# Mutating a minibinder against a PadR family regulator

The binder covered a surface of helices, loops and strands on its target, a PadR family transcriptional regulator from Eubacteriales. Threonines, a proline and a tyrosine lined the helical part, while a neighbouring stretch of strand and loop presented a cysteine and basic side chains. Every structure and outcome described here, and so every statement about binding, came from computational prediction rather than measurement.

Target sequence: MPKQALESLTESMFYLLMALTQGERCGTEITAFAAEITAGRVKIGPATLYTLLGKFEKEGLIAETSVLGCKRYYQITPAGRAAYTAECTRLQLCLQNAAAAAQGAFAPAALPGKELDAHDQSTLHPPLAAHPLPTV

Starting sequence of the 92-residue minibinder: GEEMEKFFKKLYKEAKKYAKKLRKKGIKVRVEGDVFPTFDAVAIVINFKKGKKKDMLVFEVYEEDEEDGFKGLDVDEVMKKIKKELKKELKQ

Co-folded model of the target and the binder:
């Protein structure tokens, strides 16, 4: 695999790992969990599900714990939990950055000619002197 | 529902029989699957090896919610497709 599994997760990958943080599950239970916790927004189809299970098992993020009839059960590994936690952290930072932007962090300067004649009265102040950055 | 479970059981049984025949020929193959109520579907997964490489085929069968439900999709038709696709992959 040329890509790092821990840089970013698709939503299906994220909810698959989340389902397994609660305990061992088989594939259909993972799909049910993702649909339930997202109120139907995330639907991991069977083809996607089995492809991801195979990928994550090969990468060591999950491990088979048992086989009961036609169903394989999986648990999350320490590496899988680390990948899940890293994604949670990434998402938290995204929300923090969105909040900062909403409070005007790094807003563009006012366009020339839309300000009052500031150069006729005084030197221009830094455009963001009155725009504090939001906190967490 | 109960119709979906009955269909899955028959399909899984037939897929397992076919996999057993392939294993007797030395082909590394395993079958898994389940009923997916969230999708009104069943899935059969064929895991197999092609040389050193592991590979997978997923066969999804959806319940028709209109005229026939699972009546229009029988086990023999699905098994024909499974055999056709797997033979194509194993031709290598």

The binder's first strand ran past target R72, K71 and C70 toward T28, and the following loop reached target K43 to P46. Its second and third strands covered target P46, A47 and Y50, and its first helix touched target C70. Each round added mutations to the best design so far, called the template, and was ranked against it.

## The first strand and its adjoining loop

Round 1 introduced R30Y and F36M, and the variant ranked far lower than the template. Both sites lay on the binder's first strand. R30 had rested against target R72 despite their like charges, while F36 had sat among target T28, T31, P46, L49 and Y50. The variant could not be placed reliably on the target. A flexible methionine may have filled that site less well than a flat ring, although the tyrosine could also have been responsible.

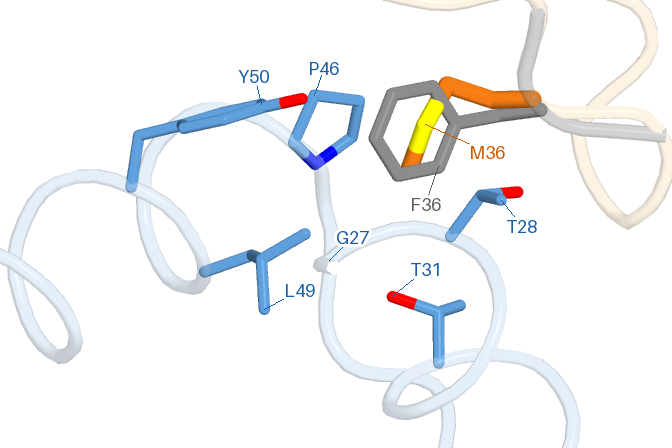
Binder F36M beside target T28, T31, P46, L49 and Y50, with the old side chain in gray, the new one in orange and target residues in blue. These views use one predicted model apiece and draw its polar contacts as dashes; a bond that most other predictions lack is treated as absent in the text.

With Y12M and F39Q, round 2 ranked lower. Methionine in the binder's first helix preserved the tyrosine's contact with target C70. In the binder's loop, F39 had lain across target T31 and K43 to P46, whereas glutamine offered only a hydrogen bond to the backbone of target I44. The backbone hydrogen bond between binder G33 and target C70 also disappeared. The new polar contact apparently did not repay these losses.

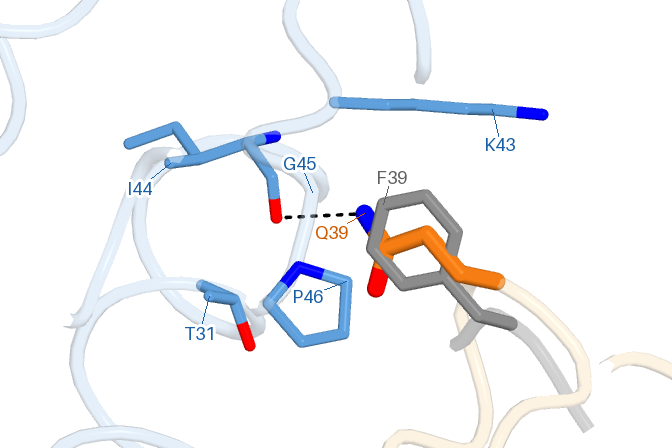
Binder F39Q with target T31 and K43 to P46.

Round 3 paired Y12M with D34E and ranked far lower. Binder Y12 had touched target C70, and D34, on the first strand, had met target T28 and formed a salt bridge with target K71. No dependable complex emerged. Glutamate kept the charge but added a methylene, so altered reach was a possible cause, at least alongside Y12M.

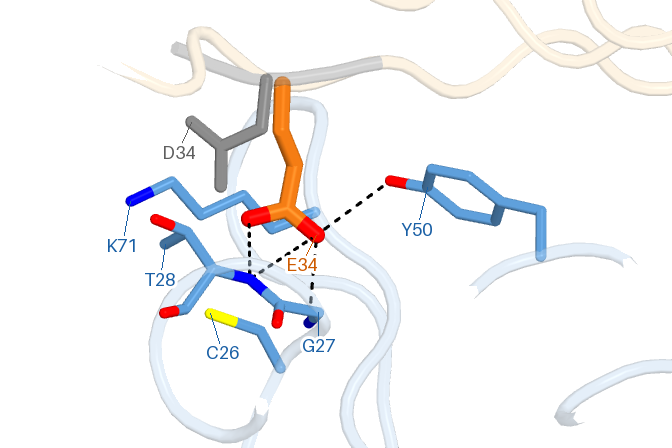
Binder D34E near target C26, G27, T28, Y50 and K71.

F8M, F39E and M56E together ranked far lower in round 4. The original binder residues had all supplied nonpolar contacts: F8 in the first helix with target C70, F39 with the stretch around target G45, and M56 on the third strand with target Y50. The binding position became uncertain. Placing carboxylates on these largely uncharged surfaces may have been costly, since charged groups resist losing their water.

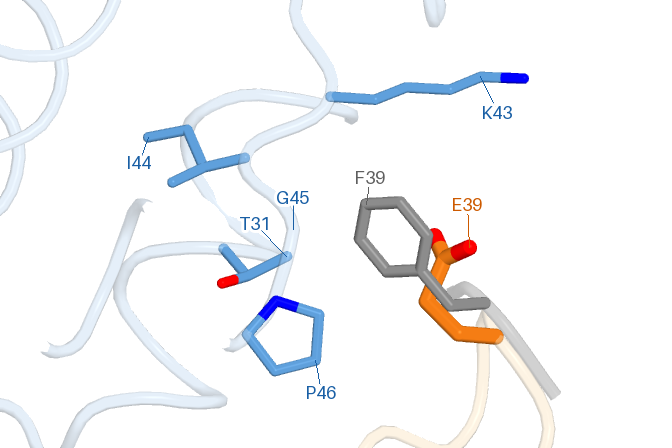
Binder F39E alongside target T31, K43, I44, G45 and P46.

Round 5 tested E32F and T38I, which ranked higher and became the template. On the binder's first strand, E32 had touched target Y50 and formed a salt bridge with target R72; phenylalanine instead lay against target V67, C70 and R72. In the binder's loop, residue 38 moved its contact from target T31 to K43. Binder R30 also gained a salt bridge with target E64. Both new side chains may have benefited from the hydrocarbon stems of the target's basic residues, but their contributions were not separated.

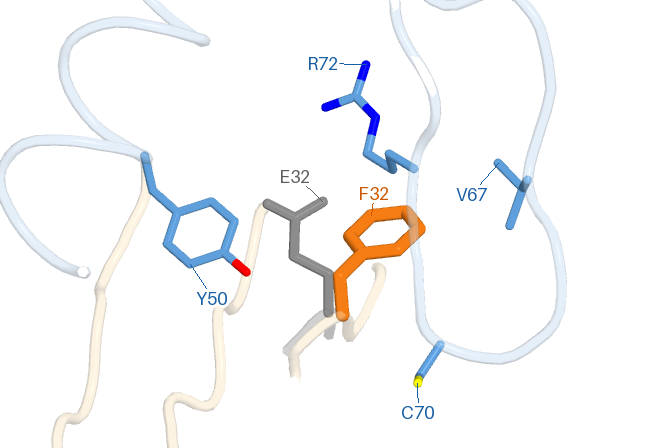
Binder E32F among target Y50, V67, C70 and R72.

In round 6, Y12L and V35Y ranked lower than this new template. Leucine in the binder's first helix still reached target C70. The backbone of binder V35 had hydrogen-bonded to target T28, which the tyrosine only grazed. Binder F8 and F32 both lost contact with target C70, and binder R30 lost its bridge to target E64. These scattered losses suggested a shift in how the first strand and helix were seated.

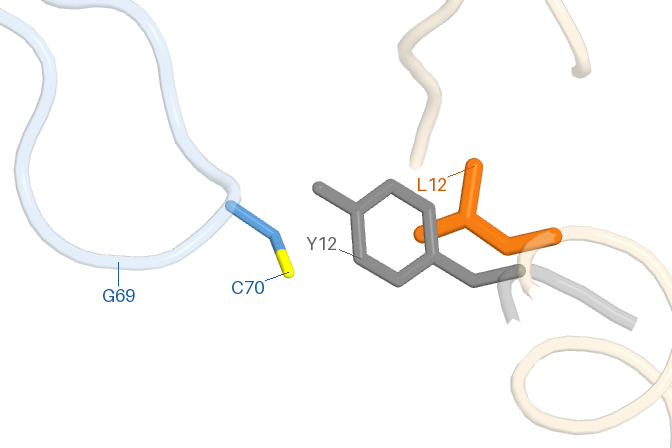
Binder Y12L next to target G69 and C70.

Y12F and F32Y left the ranking about unchanged in round 7, and the template was kept. Without its hydroxyl, binder residue 12 still touched target C70. With an added hydroxyl, binder residue 32 left target V67 and C70, lay against Y50 and R72, and hydrogen-bonded to that arginine. Binder R30 and F36 gained contacts with target R72 and G27, respectively. The two aromatic arrangements appeared comparably suitable.

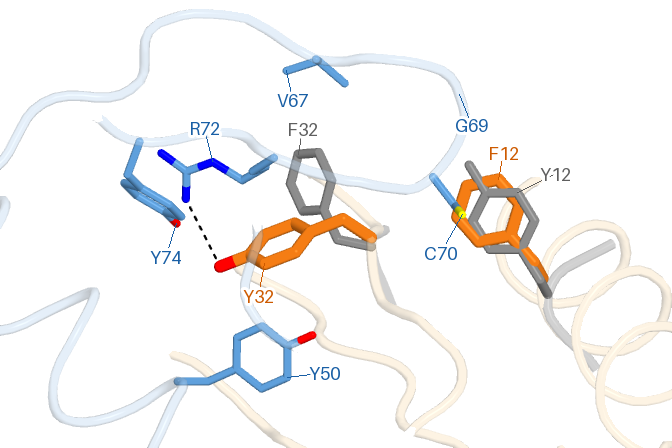
Binder F32Y and Y12F with target Y50, V67, C70 and R72.

Round 8 combined the reversion F32E with F39E and ranked far lower. Binder E32 recovered its contact with target Y50 and its salt bridge with R72, but gave up target V67 and C70. Binder E39 only brushed target K43, I44 and P46, where the ring had lain closely. The restored charge pair evidently did not make up for reduced nonpolar contact at both sites.

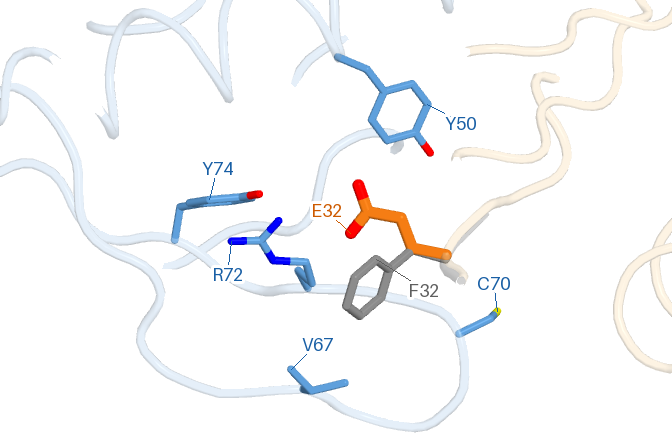
Binder F32E beside target Y50, V67, C70 and R72.

For round 9 the mutations were D34S and F36L, and the design ranked far lower. Binder D34 had paired with target K71, and F36 had occupied the site between target T28 and Y50. The binder was now modelled elsewhere, with S34 touching target Q92 and L93 and hydrogen-bonding to Q96, and L36 against target Q92. Removing the charge and the ring together probably left too little to hold the first strand in its original place.

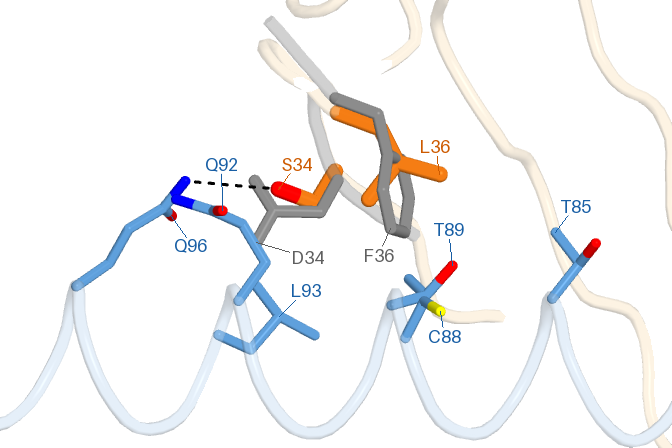
Binder F36L and D34S near target Q92, L93 and Q96, with the old binder superimposed on the new pose.

Round 10, with D34E and F39Y, ranked about level with the template and was not carried forward. Binder E34 still touched target T28 and K71, but traded the salt bridge for hydrogen bonds to target Y50 and the backbone of G27 and T28. Binder Y39 retained the ring's contacts with target K43 to P46 and added a hydrogen bond to the I44 backbone. Gains and losses may have cancelled, as binder F32 left target C70 and binder I38 left target K43. Compared with round 3, this suggested that tolerance of E34 depended on the surrounding sequence.

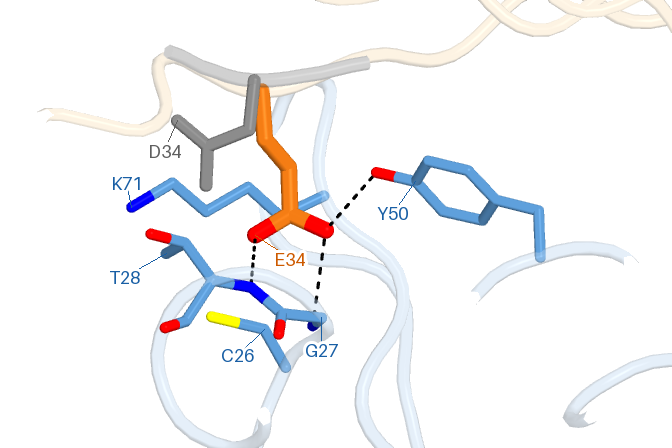
Binder D34E with target C26, G27, T28, Y50 and K71.

## The sheet face and its edges

G33L and M56Q ranked far lower in round 11. Binder G33, on the first strand, had made a backbone-to-backbone hydrogen bond with target C70, and binder M56 had rested on target Y50 and T51. The prediction gave no trustworthy arrangement for the variant. Leucine might have obstructed the close approach that glycine allowed, and glutamine might have suited the target's tyrosine ring less well than methionine.

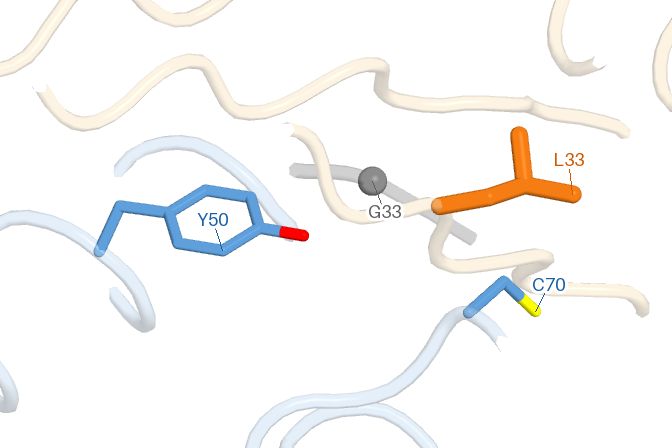
Binder G33L near target Y50 and C70.

Round 12 made the reversions F32E and I38T together with F39Q, and ranked far lower. Binder E32 again bridged to target R72 and touched Y50 in place of V67 and C70. Binder T38 lost target K43 and only skimmed T31 and A32, while binder Q39 replaced the ring's packing with a hydrogen bond to the target I44 backbone. Binder A43 gained contact with target P46, but the bridge from binder R30 to target E64 vanished. As in round 8, polar contacts seemed a poor exchange for this much nonpolar surface.

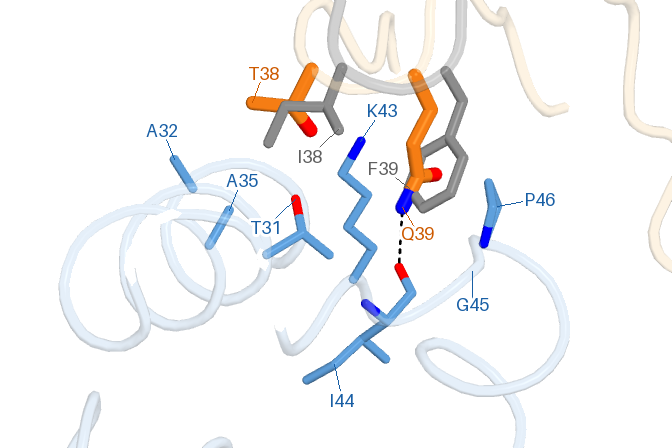
Binder F39Q and I38T beside target T31, A32, A35 and K43 to P46.

The round 13 variant, carrying N47A and E60W, ranked far lower. N47, on the binder's second strand, had been in marginal contact with target R72, and alanine made no lasting contact. E60, on the binder's third strand, had touched target P46 and A47 and hydrogen-bonded to the A47 backbone. Tryptophan kept only the packing against A47, while binder M56 and V58 lost target Y50 and A47, respectively. A carboxylate suits the exposed backbone amides at the start of a helix, so a bulky ring there plausibly unsettled the strand, though N47A could have contributed.

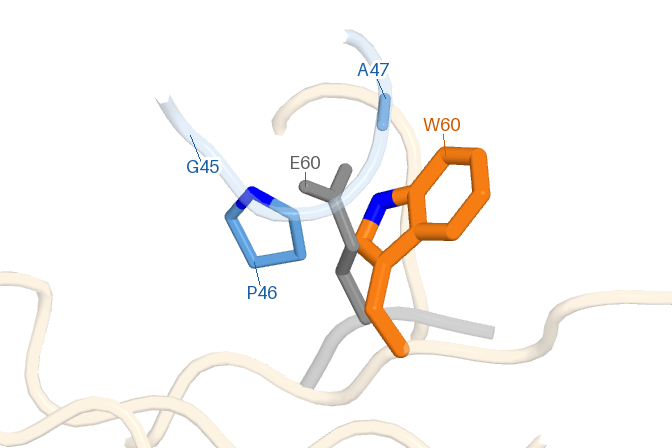
Binder E60W next to target G45, P46 and A47.

In round 14, F39E with M79I ranked lower. Binder residue 79, in the second helix, had no persistent target contact in either form. Binder E39 exchanged close packing on target K43 to P46 for glancing contacts with T31, I44 and P46, and binder I38 lost target K43. The glutamate was therefore the likelier cause. The milder drop than in round 8 hinted that retaining binder F32 mattered.

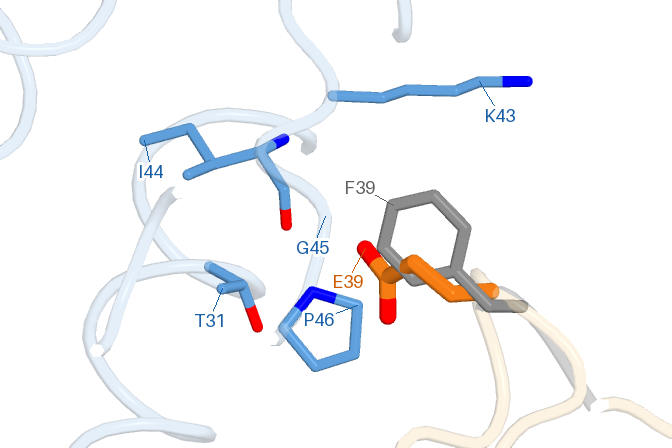
Binder F39E near target T31 and K43 to P46.

Round 15 brought in D34I and E60I, and the result ranked far lower. Binder D34 had supplied the salt bridge to target K71, and binder E60 the hydrogen bond to the target A47 backbone. Isoleucine could make neither, and the variant had no well-defined placement. At least one of these acids probably helped to orient the sheet in a way that nonpolar bulk could not.

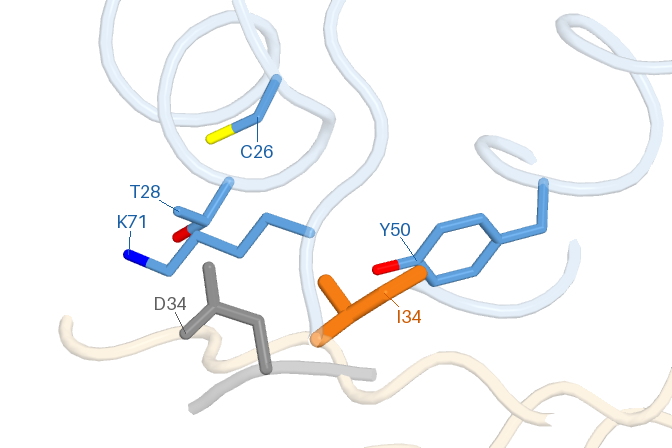
Binder D34I with target C26, T28, Y50 and K71, the variant superimposed on the earlier design's pose.

## The periphery, the loop and the central strands

E67P and K87E ranked higher in round 16, and both entered the template. Binder residue 67 lay in a loop and residue 87 in the second helix, and neither engaged the target consistently before or after mutation. The contacts did not explain the gain. Proline might have stiffened the loop, or glutamate might have eased repulsion within a lysine-rich helix.

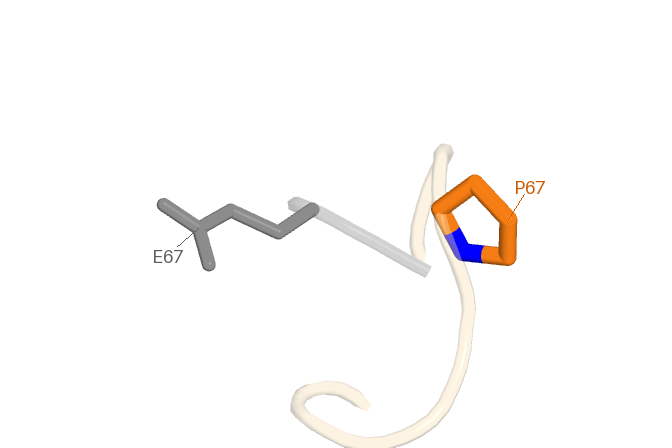
Binder E67P, with the old binder overlaid on the new pose and no target residue near enough to draw.

Round 17 tried F39N and N47K, with little change in rank, so the template stood. Binder N39 only lightly met the stretch from target K43 to P46 that phenylalanine had covered, and binder K47 lost the asparagine's faint contact with target R72. Binder I38 and A43 picked up target A32 and P46, respectively, while binder R30 lost its bridge to target E64 and F32 lost target C70. The ring at binder position 39 thus appeared dispensable here, perhaps because nearby packing compensated.

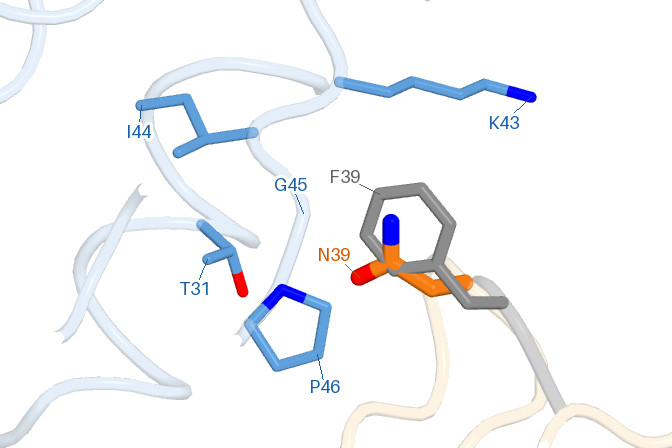
Binder F39N alongside target T31 and K43 to P46.

With K21E, F39N and V42T, round 18 ranked higher, and all three mutations were carried forward. Binder residues 21, in the first helix, and 42, on the second strand, made no sustained target contact in either form. Binder N39 again reduced the packing on target K43 to P46 to a light touch, and binder I38 again gained target A32, this time without the losses at R30 and F32. The contacts explained little of the improvement. Round 17 suggested that the asparagine was tolerated, but no single mutation could be credited.

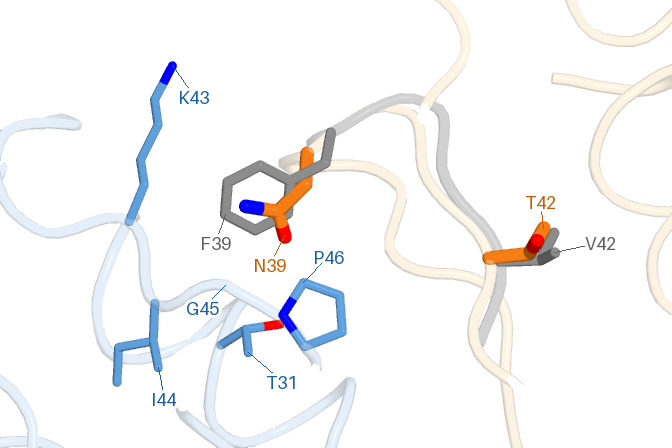
Binder F39N and V42T with target T31, K43, I44, G45 and P46.

Round 19 introduced F32I, F36I and V58I and ranked far lower. Binder F32 had covered target V67, C70 and R72, and binder F36 had nestled among target G27, T28, T31, P46, L49 and Y50. V58, on the binder's third strand, had touched target A47 and Y50. No reliable complex was predicted. All three sites remained hydrophobic, so shape was the likely problem: branched isoleucine may have failed to replace a flat ring, or may have crowded the valine's site.

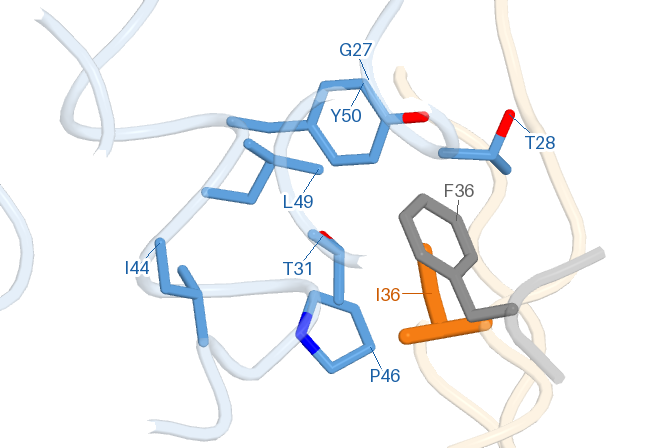
Binder F36I among target G27, T28, T31, P46, L49 and Y50.

## The whole interface

The best design was the template from round 18, carrying K21E, E32F, T38I, F39N, V42T, E67P and K87E. It ranked far higher than the starting design, and its interface was predicted with confidence.

Final sequence: GEEMEKFFKKLYKEAKKYAKELRKKGIKVRVFGDVFPINDATAIVINFKKGKKKDMLVFEVYEEDEPDGFKGLDVDEVMKKIKKELEKELKQ

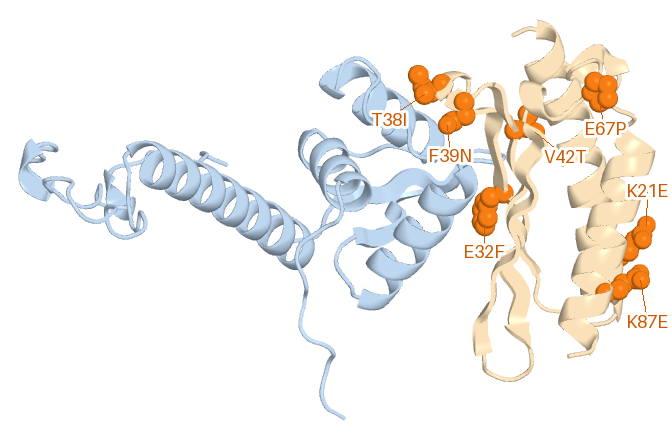
The whole final complex, with the target in pale blue, the binder in pale orange and side chains that differ from the start as orange spheres.

The predictions favored a binder whose first strand carried much of the interface. That meant an aromatic ring at position 32 beside target R72, glycine at 33 for a backbone hydrogen bond to target C70, an acid at 34 near target T28 and K71, and phenylalanine at 36 between the target's helices. On the other strands, the best design kept nonpolar V45, M56 and V58 around target Y50, and E60 at the backbone of target A47. Binder F8 and Y12 lay against target C70, with phenylalanine also tolerated at 12.

In the binder's loop, the favored designs had isoleucine at 38, while position 39 accepted phenylalanine, tyrosine or the short amide of asparagine. Every variant with glutamine or glutamate at 39 ranked lower. Because mutations were always tested in combination, these preferences were inferences. On that basis, the predictions argued against replacing the binder's rings at 8, 12, 32 and 36 with nonaromatic side chains, adding bulk at 33 or 35, making 56 polar, or removing the acids at 34 and 60.